# Replacements in a nanobody designed against an AP4A hydrolase

The surface covered by this nanobody lies where several β-strands meet the last helix in the sequence of the target, an AP4A hydrolase from the unclassified Microgenomates group. It combines hydrophobic side chains with charged ones and reaches the end of the chain. Every structure and binding outcome described here is a computational estimate, and none has been measured.

Target sequence: MRRVFSAGGAVFKIDRGETLWLIYRAKPSELYPEEIWRLPKGVIDQGESTESAAVREVQEETGVKAEVVKKIVDQRLVFKPRGESEKLFKVVSYFLMRGISEPDNPFSGEETAEVAWRSYKEARQRLSYAGEKKVLDLAAQLV

Starting nanobody: QVQLQESGGGLVQPGGSLRLSCAASGTIRRLNLGGWYRQAPGKERELVASIYFIGEIDYAESVEGRFTISRDNVKNTLYLQMNSLKPEDTAMYYCRDIFTGSWGQGTQVTVSS

A model of the two together, with the target as the first chain:
């Protein structure tokens, strides 16, 4: 069983007194043709700390520079990815993060179709995965 | 804009106590996510204690059991009670509104005999 360690975060900013949360829509693919909204995260590089990976992956997926505030949770998953024959054991370390700066115009990346800042309620509704909704719930309690 | 003003620093003997205060003003609401940091000469600024919206608190290992962070939401003020002070606690202490990223100007704490 393959093991993957990832890091990412629930990134907040303040806009005119309101707290907004960073989510992104993944580019559709043959295996995932549906609309998928996610929290930014990705695989931890060799020799990289989980915090550094979270900061890097947030910037890579969304163009947002962010700082880590606090560890929220480690989420452990076992599943068989679409188009693969072997189960995957995945651990995702999620951090509460504060957005520092943003790209000037709509971000477009290799895996990212759209980036959005939404209220807690709207971000929670929009996120595609229950586990990530739970991460957002925990993050929102801290701010 | 949040404005943060620390007070309560000073000179104290080892084993003594000080209480730092951080008054927040400006257009911001309550100090929901706040922290105290310190910076000794020649060292990087380090987190000492933080308090979150729901009241959860984190402490640096070096101060656990000796320092207490608290918040007065009516006064919009963050406190750091420092007991059993040691010479290695000597530093400039900064209040931070972690939610907005704003820093105070700092208050000096000096622990020497």
């Amino acid at each position: 069983m393959r093991r993957v360690f990832s890091a990412g975060g629930a990134v907040f900013k303040i806009d005119r007194g309101e707290t907004l949360w960073l989510i992104y829509r993944a580019k559709p693919s043959e295996l995932y043709p549906e609309e998928i909204w996610r929290l930014p995260k990705g695989v931890i590089d060799q020799g990289e700390s989980t915090e550094s990976a979270a900061v890097r992956e947030v910037q890579e997926e969304t163009g947002v520079k962010a700082e880590v505030v606090k560890k929220i949770v480690d989420q452990r998953l076992v599943f068989k990815p679409r188009g693969e024959s072997e189960k995957l054991f995945k651990v995702v370390s999620y951090f509460l993060m504060r957005g520092i700066s943003e790209p000037d115009n709509p971000f477009s990346g290799e895996e990212t179709a759209e980036v959005a800042w939404r209220s807690y309620k709207e971000a929670r509704q929009r996120l595609s995965y229950a586990g990530e909704k739970k991460v957002l719930d925990l993050a929102a309690q801290l701010v | 804009q949040v404005q943060l003003q620390e007070s309560g620093g000073g000179l104290v003997q080892p084993g003594g106590s000080l209480r730092l205060s951080c008054a927040a003003s400006g257009t911001i609401r309550r100090l929901n996510l706040g922290g105290w940091y310190r910076q000794a000469p020649g060292k990087e600024r380090e987190l000492v204690a933080s308090i979150y919206f729901i009241g959860e608190i984190d402490y640096a290992e070096s101060v656990e059991g000796r320092f207490t962070i608290s918040r007065d939401n009516v006064k919009n003020t963050l406190y750091l009670q420092m007991n059993s002070l040691k010479p290695e606690d000597t530093a400039m202490y900064y209040c931070r509104d972690i939610f907005t990223g704003s820093w105070g100007q700092g208050t000096q704490v000096t622990v020497s005999s």

Numbering runs sequentially along each chain and follows no antibody scheme. The target's strands supply F12, I14, E67, V69, K70 and R98, the helix supplies Q141 and L142, and V143 follows it. Each mutant is made from, and compared with, the best design so far, called the parent. All replacements are in the binder.

## N32R and F99L

Binder N32, in CDR1, has no stable contact, while F99, in CDR3, rests against target F12, I14, T19 and V143. The predicted effect of replacing both is positive, and this mutant becomes the parent.

R32 hydrogen-bonds to the backbone of target V143. L99 keeps the hydrophobic partners but lets go of T19, and binder T100 loses its packing with target I14. Arginine's reach and leucine's smaller bulk may each help.

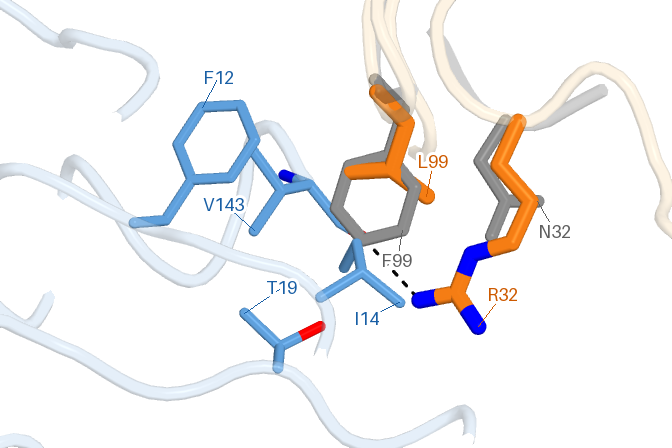
F99L and N32R beside target F12, I14, T19 and V143, with old side chains gray, new ones orange and target residues blue. Only one of the repeated predictions is pictured each time, with dashes for its possible hydrogen bonds; the text goes by what most predictions agree on, which may be fewer bonds.

## E56Q and R96P

Binder E56, in CDR2, forms a salt bridge with target K70. R96, in CDR3, forms one with target E67, although it also lies near the like-charged target R98. The calculation strongly disfavors the mutant.

No reliable binding geometry emerges. Both replacements remove a charge, and proline may also distort the base of CDR3.

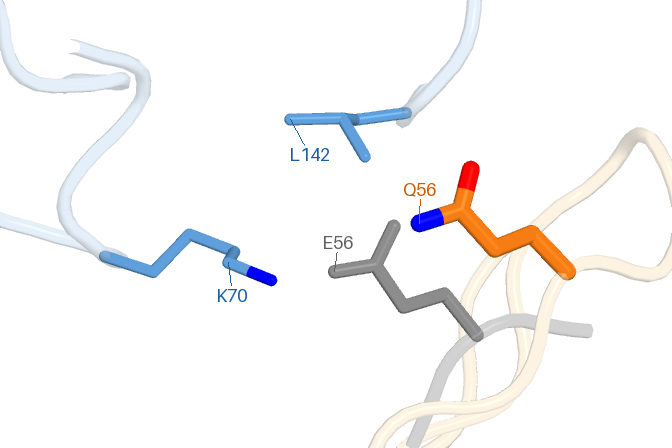
E56Q beside target K70 and L142.

## R96S and L99V

Here the binder's partner for target E67 becomes serine, and the leucine against target F12, I14 and V143 becomes valine. Computed binding goes down sharply.

The complex cannot be modelled with confidence. Serine cannot form the salt bridge, and valine may be too short for the hydrophobic patch.

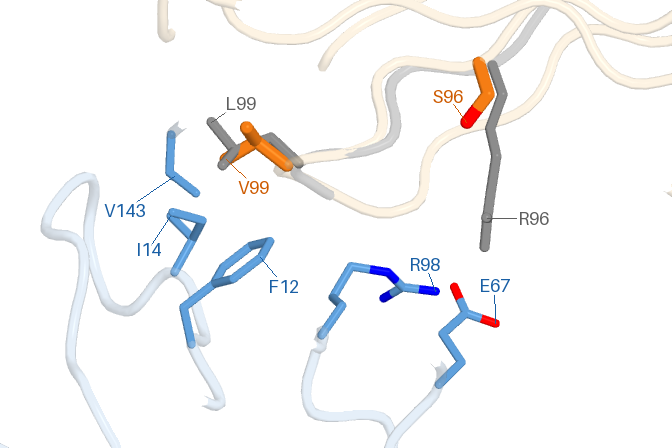
L99V and R96S beside target F12, I14, E67, R98 and V143.

## Y52S and F53W

In CDR2, Y52 lies against target K70 and L142. F53 touches target V143, and its backbone hydrogen-bonds to that of L142. The predicted effect is strongly negative.

The binder's placement becomes uncertain. Serine gives up a broad packing surface, while tryptophan may crowd the end of the helix.

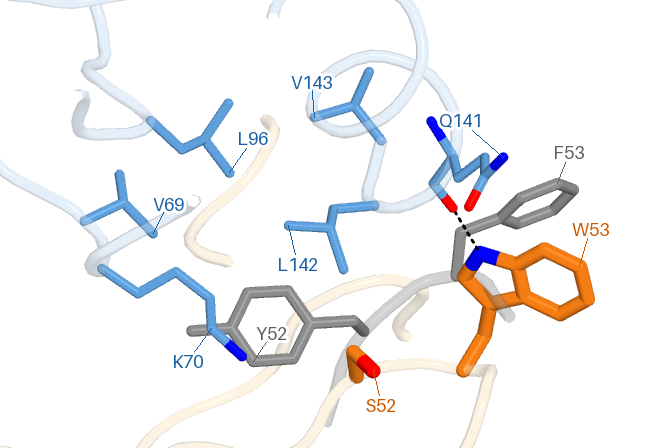
F53W and Y52S beside target V69, K70, L96, Q141, L142 and V143.

## R29Y and G101W

Binder R29, in CDR1, only grazes target I14 and G17, and G101, in CDR3, is marginally in contact with target R98. With aromatic residues at both positions, the modelled interface deteriorates severely.

No dependable pose results, which such faint contacts do not explain. Glycine may permit a loop shape that tryptophan cannot adopt.

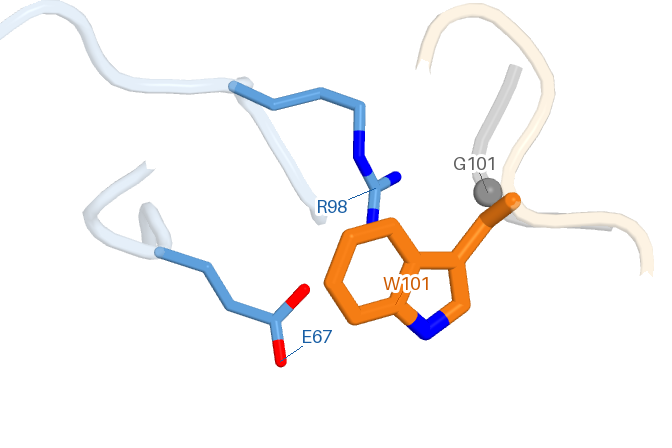
G101W beside target E67 and R98.

## I54L and L99F

Binder I54, in CDR2, leans on target Q141, and L99 covers target F12, I14 and V143. Changing the first to leucine and restoring phenylalanine at the second is disfavored by the calculation.

L54 makes only glancing contact with Q141. F99 regains target T19, and binder T100 again meets target I14, so recovering these contacts is not enough to improve the prediction.

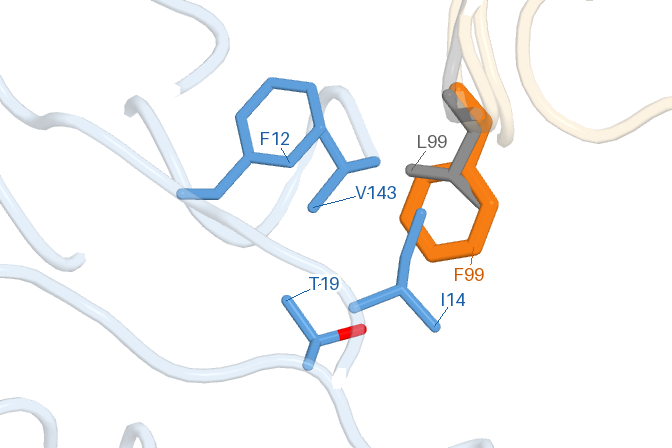
L99F beside target F12, I14, T19 and V143.

## F53Y and I54L

The same replacement of I54, the neighbor of target Q141, now accompanies a hydroxyl added to F53, which contacts target L142 and V143. Computed binding is essentially unchanged, and the parent is retained.

Y53 preserves the backbone hydrogen bond and the packing, while L54 again loosens from Q141. Unless the two offset each other, I54L costs little, which points to L99F as the previous mutant's liability.

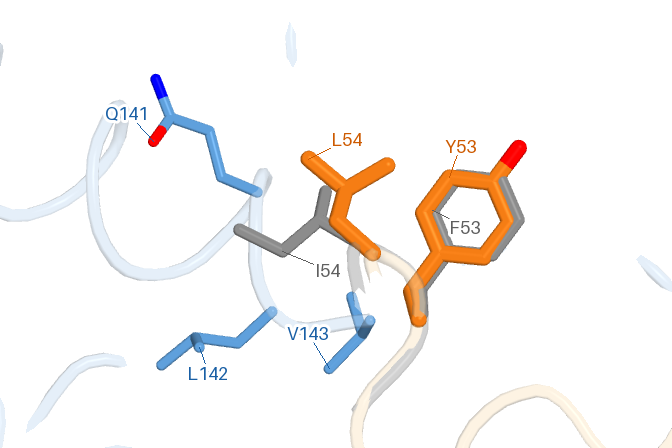
F53Y and I54L beside target Q141, L142 and V143.

## Y52R and F53Y

Arginine replaces the tyrosine lying against target K70 and L142, and tyrosine replaces the phenylalanine next to target V143. The calculation disfavors this pair by a wide margin.

It yields no trustworthy complex. Because F53Y was tolerated earlier, Y52R is the likelier cause: it removes the ring and brings a positive charge close to K70.

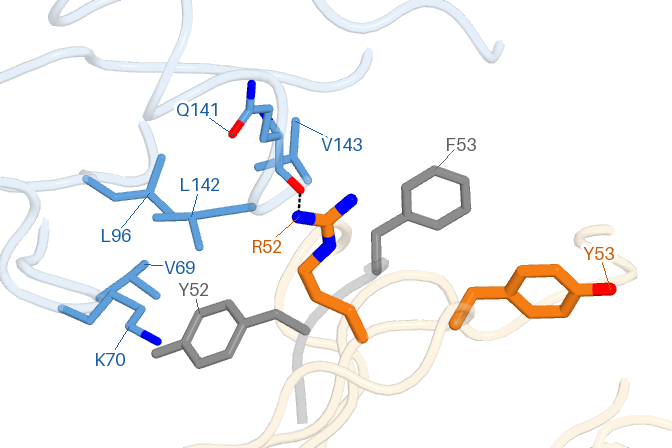
Y52R and F53Y beside target V69, K70, L96, Q141, L142 and V143.

## F53T and G101Q

Binder F53 contacts target L142 and V143, whereas G101 just brushes target R98. The predicted effect of these polar replacements is heavily negative.

Again the pose is unresolved. Threonine's β-branch could hinder the backbone bond to L142, or CDR3 could depend on its glycine.

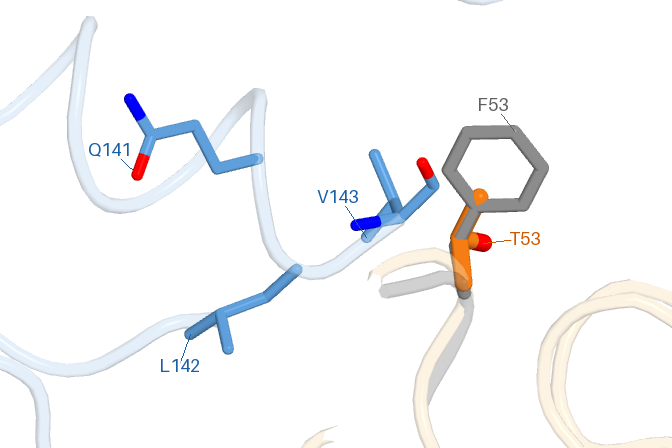
F53T beside target Q141, L142 and V143.

## Y52P and L99E

Both original residues make nonpolar contacts, Y52 with target K70 and L142, and L99 with target F12, I14 and V143. Computed binding goes down steeply.

No convincing pose is found. Proline removes the ring and constrains CDR2, and glutamate would press a charge against hydrophobic side chains, so either could be responsible.

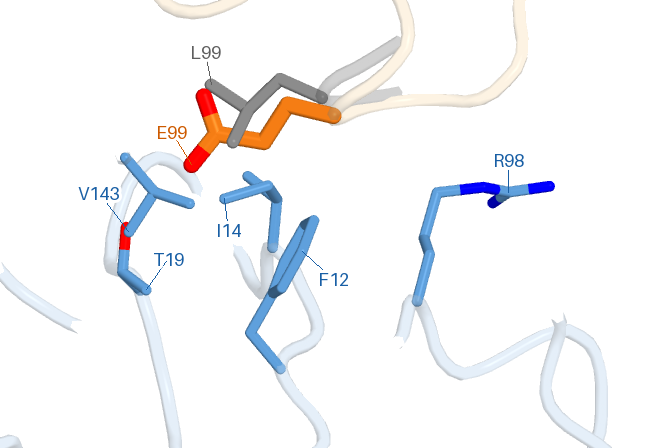
L99E, laid onto the parent's pose, beside target F12, I14, T19, R98 and V143.

## I54N and E56S

Binder I54 rests on target Q141, and E56 is paired with target K70. With smaller, neutral polar residues at both positions, the modelled interface improves, and this mutant becomes the parent.

N54 still lies against Q141, where an amide may suit the polar glutamine. S56 gives up the salt bridge and only skims target L142. That bridge is evidently dispensable here, perhaps because binder D58 also pairs with K70. In hindsight, R96P looks the more damaging half of the E56Q and R96P mutant.

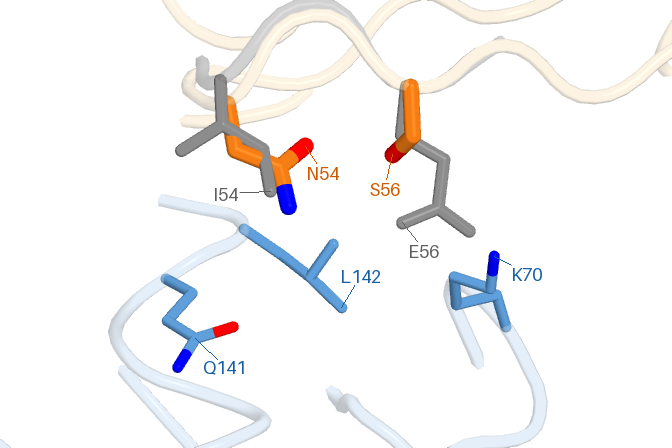
I54N and E56S beside target K70, Q141 and L142.

## L33I and I98P

In the parent, L33 of CDR1 lightly touches target F12, L142 and V143, and I98 of CDR3 sits against target V69. The mutant is strongly disfavored by the calculation.

I33 settles against V143, but P98 makes only faint contact with target F12, V69 and R98. Weaker packing on V69, along with proline's restriction of the loop, probably outweighs any gain.

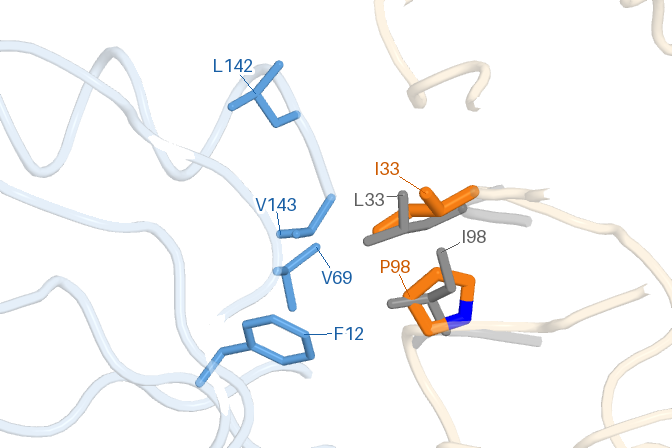
I98P and L33I beside target F12, V69, L142 and V143.

## F53N and N54Y

These replacements move the aromatic ring from position 53, beside target L142 and V143, to position 54, beside target Q141. The predicted effect is negative.

N53 keeps the earlier contacts and adds a hydrogen bond to the V143 backbone, Y54 lies against Q141, and binder R32 gains a hydrogen bond to target T19. The contacts therefore do not account for the decline.

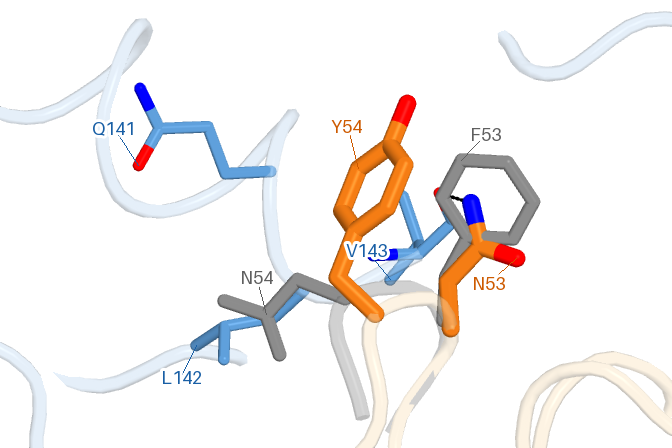
F53N and N54Y beside target Q141, L142 and V143.

## Y52R and G101D

Charges are introduced at Y52, which covers target K70 and L142, and at G101, on the fringe of target R98. The modelled interface deteriorates drastically.

No credible pose remains, even though aspartate might have complemented R98. Both positions have fared badly whenever changed, so the loss cannot be assigned to just one.

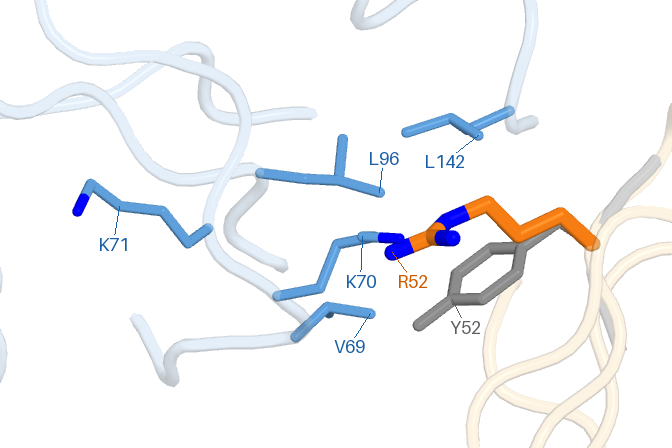
Y52R, laid onto the parent's pose, beside target V69, K70, K71, L96 and L142.

## G34A and F53G

Binder G34, in CDR1, has no lasting contact with the target, while F53 touches target V143 and bonds through its backbone to L142. Computed binding goes up, and this mutant becomes the parent.

G53 loses the packing but keeps the hydrogen bond, which needs no side chain. A34 makes no stable contact either, yet neighboring L33 now rests firmly on target F12. Alanine may steady CDR1, or removing the ring may let the loops settle; the two effects are not separated.

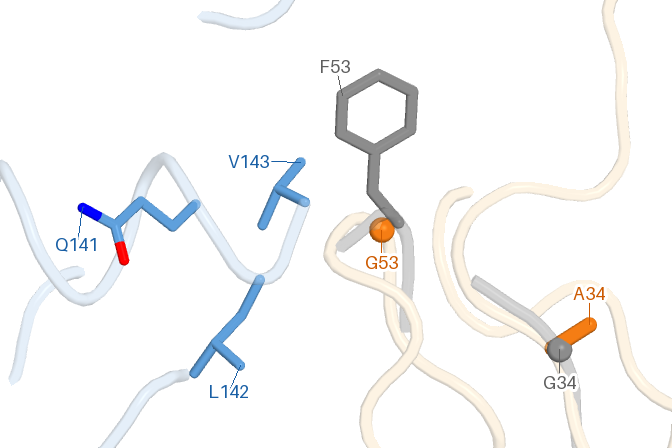
F53G and G34A beside target Q141, L142 and V143.

## L33M and D58Q

Binder L33 now lies against target F12, and D58, in CDR2, holds the remaining salt bridge to target K70. The calculation disfavors replacing them.

M33 reaches both F12 and V143, but binder L99 loses contact with V143, and Q58 scarcely meets K70. With E56 already gone, leaving the lysine without an acidic partner is a plausible cost.

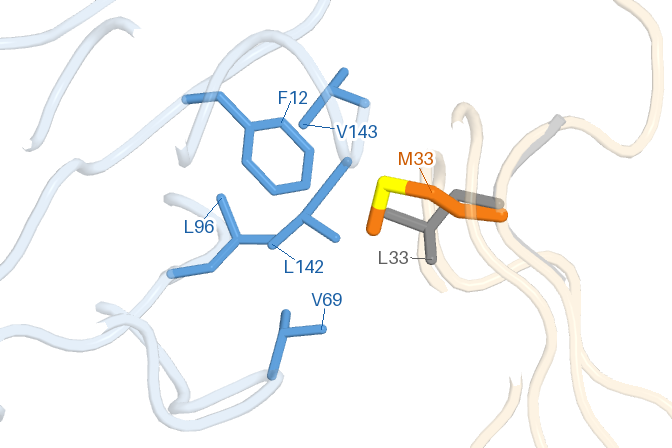
L33M beside target F12, V69, L96, L142 and V143.

## N54D and I98Y

In this parent, N54 both lies against target Q141 and shares a backbone hydrogen bond with it, while I98 contacts target V69. The predicted effect is negative.

D54 keeps the bond but loses the packing. Y98 still meets V69, and target V143 exchanges binder L99 for L33. The larger ring may displace CDR3, or a charge may suit the helix end less well than an amide.

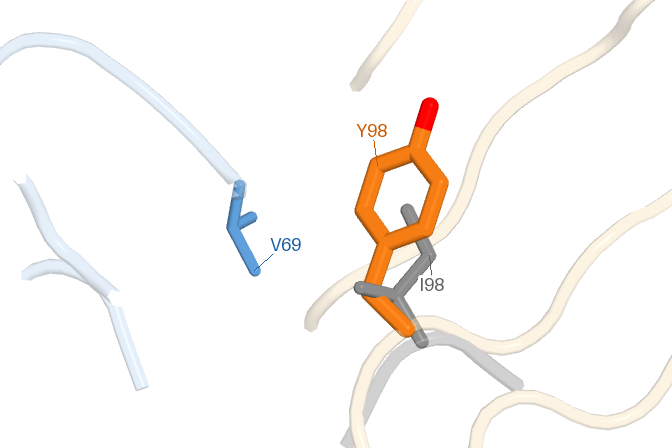
I98Y beside target V69.

## The resulting design

The best design is the G34A and F53G mutant, which also inherits N32R, F99L, I54N and E56S. Its interface is modelled with confidence, and its predicted binding is far better than that of the starting nanobody.

Final nanobody: QVQLQESGGGLVQPGGSLRLSCAASGTIRRLRLAGWYRQAPGKERELVASIYGNGSIDYAESVEGRFTISRDNVKNTLYLQMNSLKPEDTAMYYCRDILTGSWGQGTQVTVSS

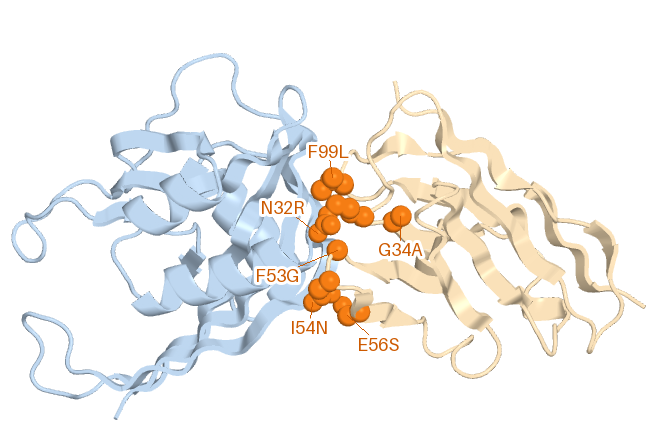
The whole final complex, with the target pale blue, the binder pale orange and side chains that differ from the start as orange spheres.

## What the target asks of a binder

The predictions favor medium-sized aliphatic side chains over the hydrophobic patch: binder L99 on target F12, I14 and V143, L33 on F12, and I98 on V69. They also favor keeping the ring of Y52 against target K70 and L142.

At the end of the target chain, the favored design relies on hydrogen bonds to backbone, from R32 to V143, G53 to L142 and N54 to Q141. Position 53 needs no large side chain, at least alongside A34, and a neutral amide suits position 54. On the strands, binder R96 pairs with target E67, D58 pairs with K70, and T100 forms a backbone hydrogen bond to R98. An additional acid at position 56 appears unnecessary.

The calculations argue against replacing Y52, R96 or G101, putting proline in the contacting loops, placing a charge at position 99, or using aromatic rings at 98 or 99. Because replacements were always tried in pairs, these preferences remain inferences, and added contacts alone are no guarantee of better predicted binding.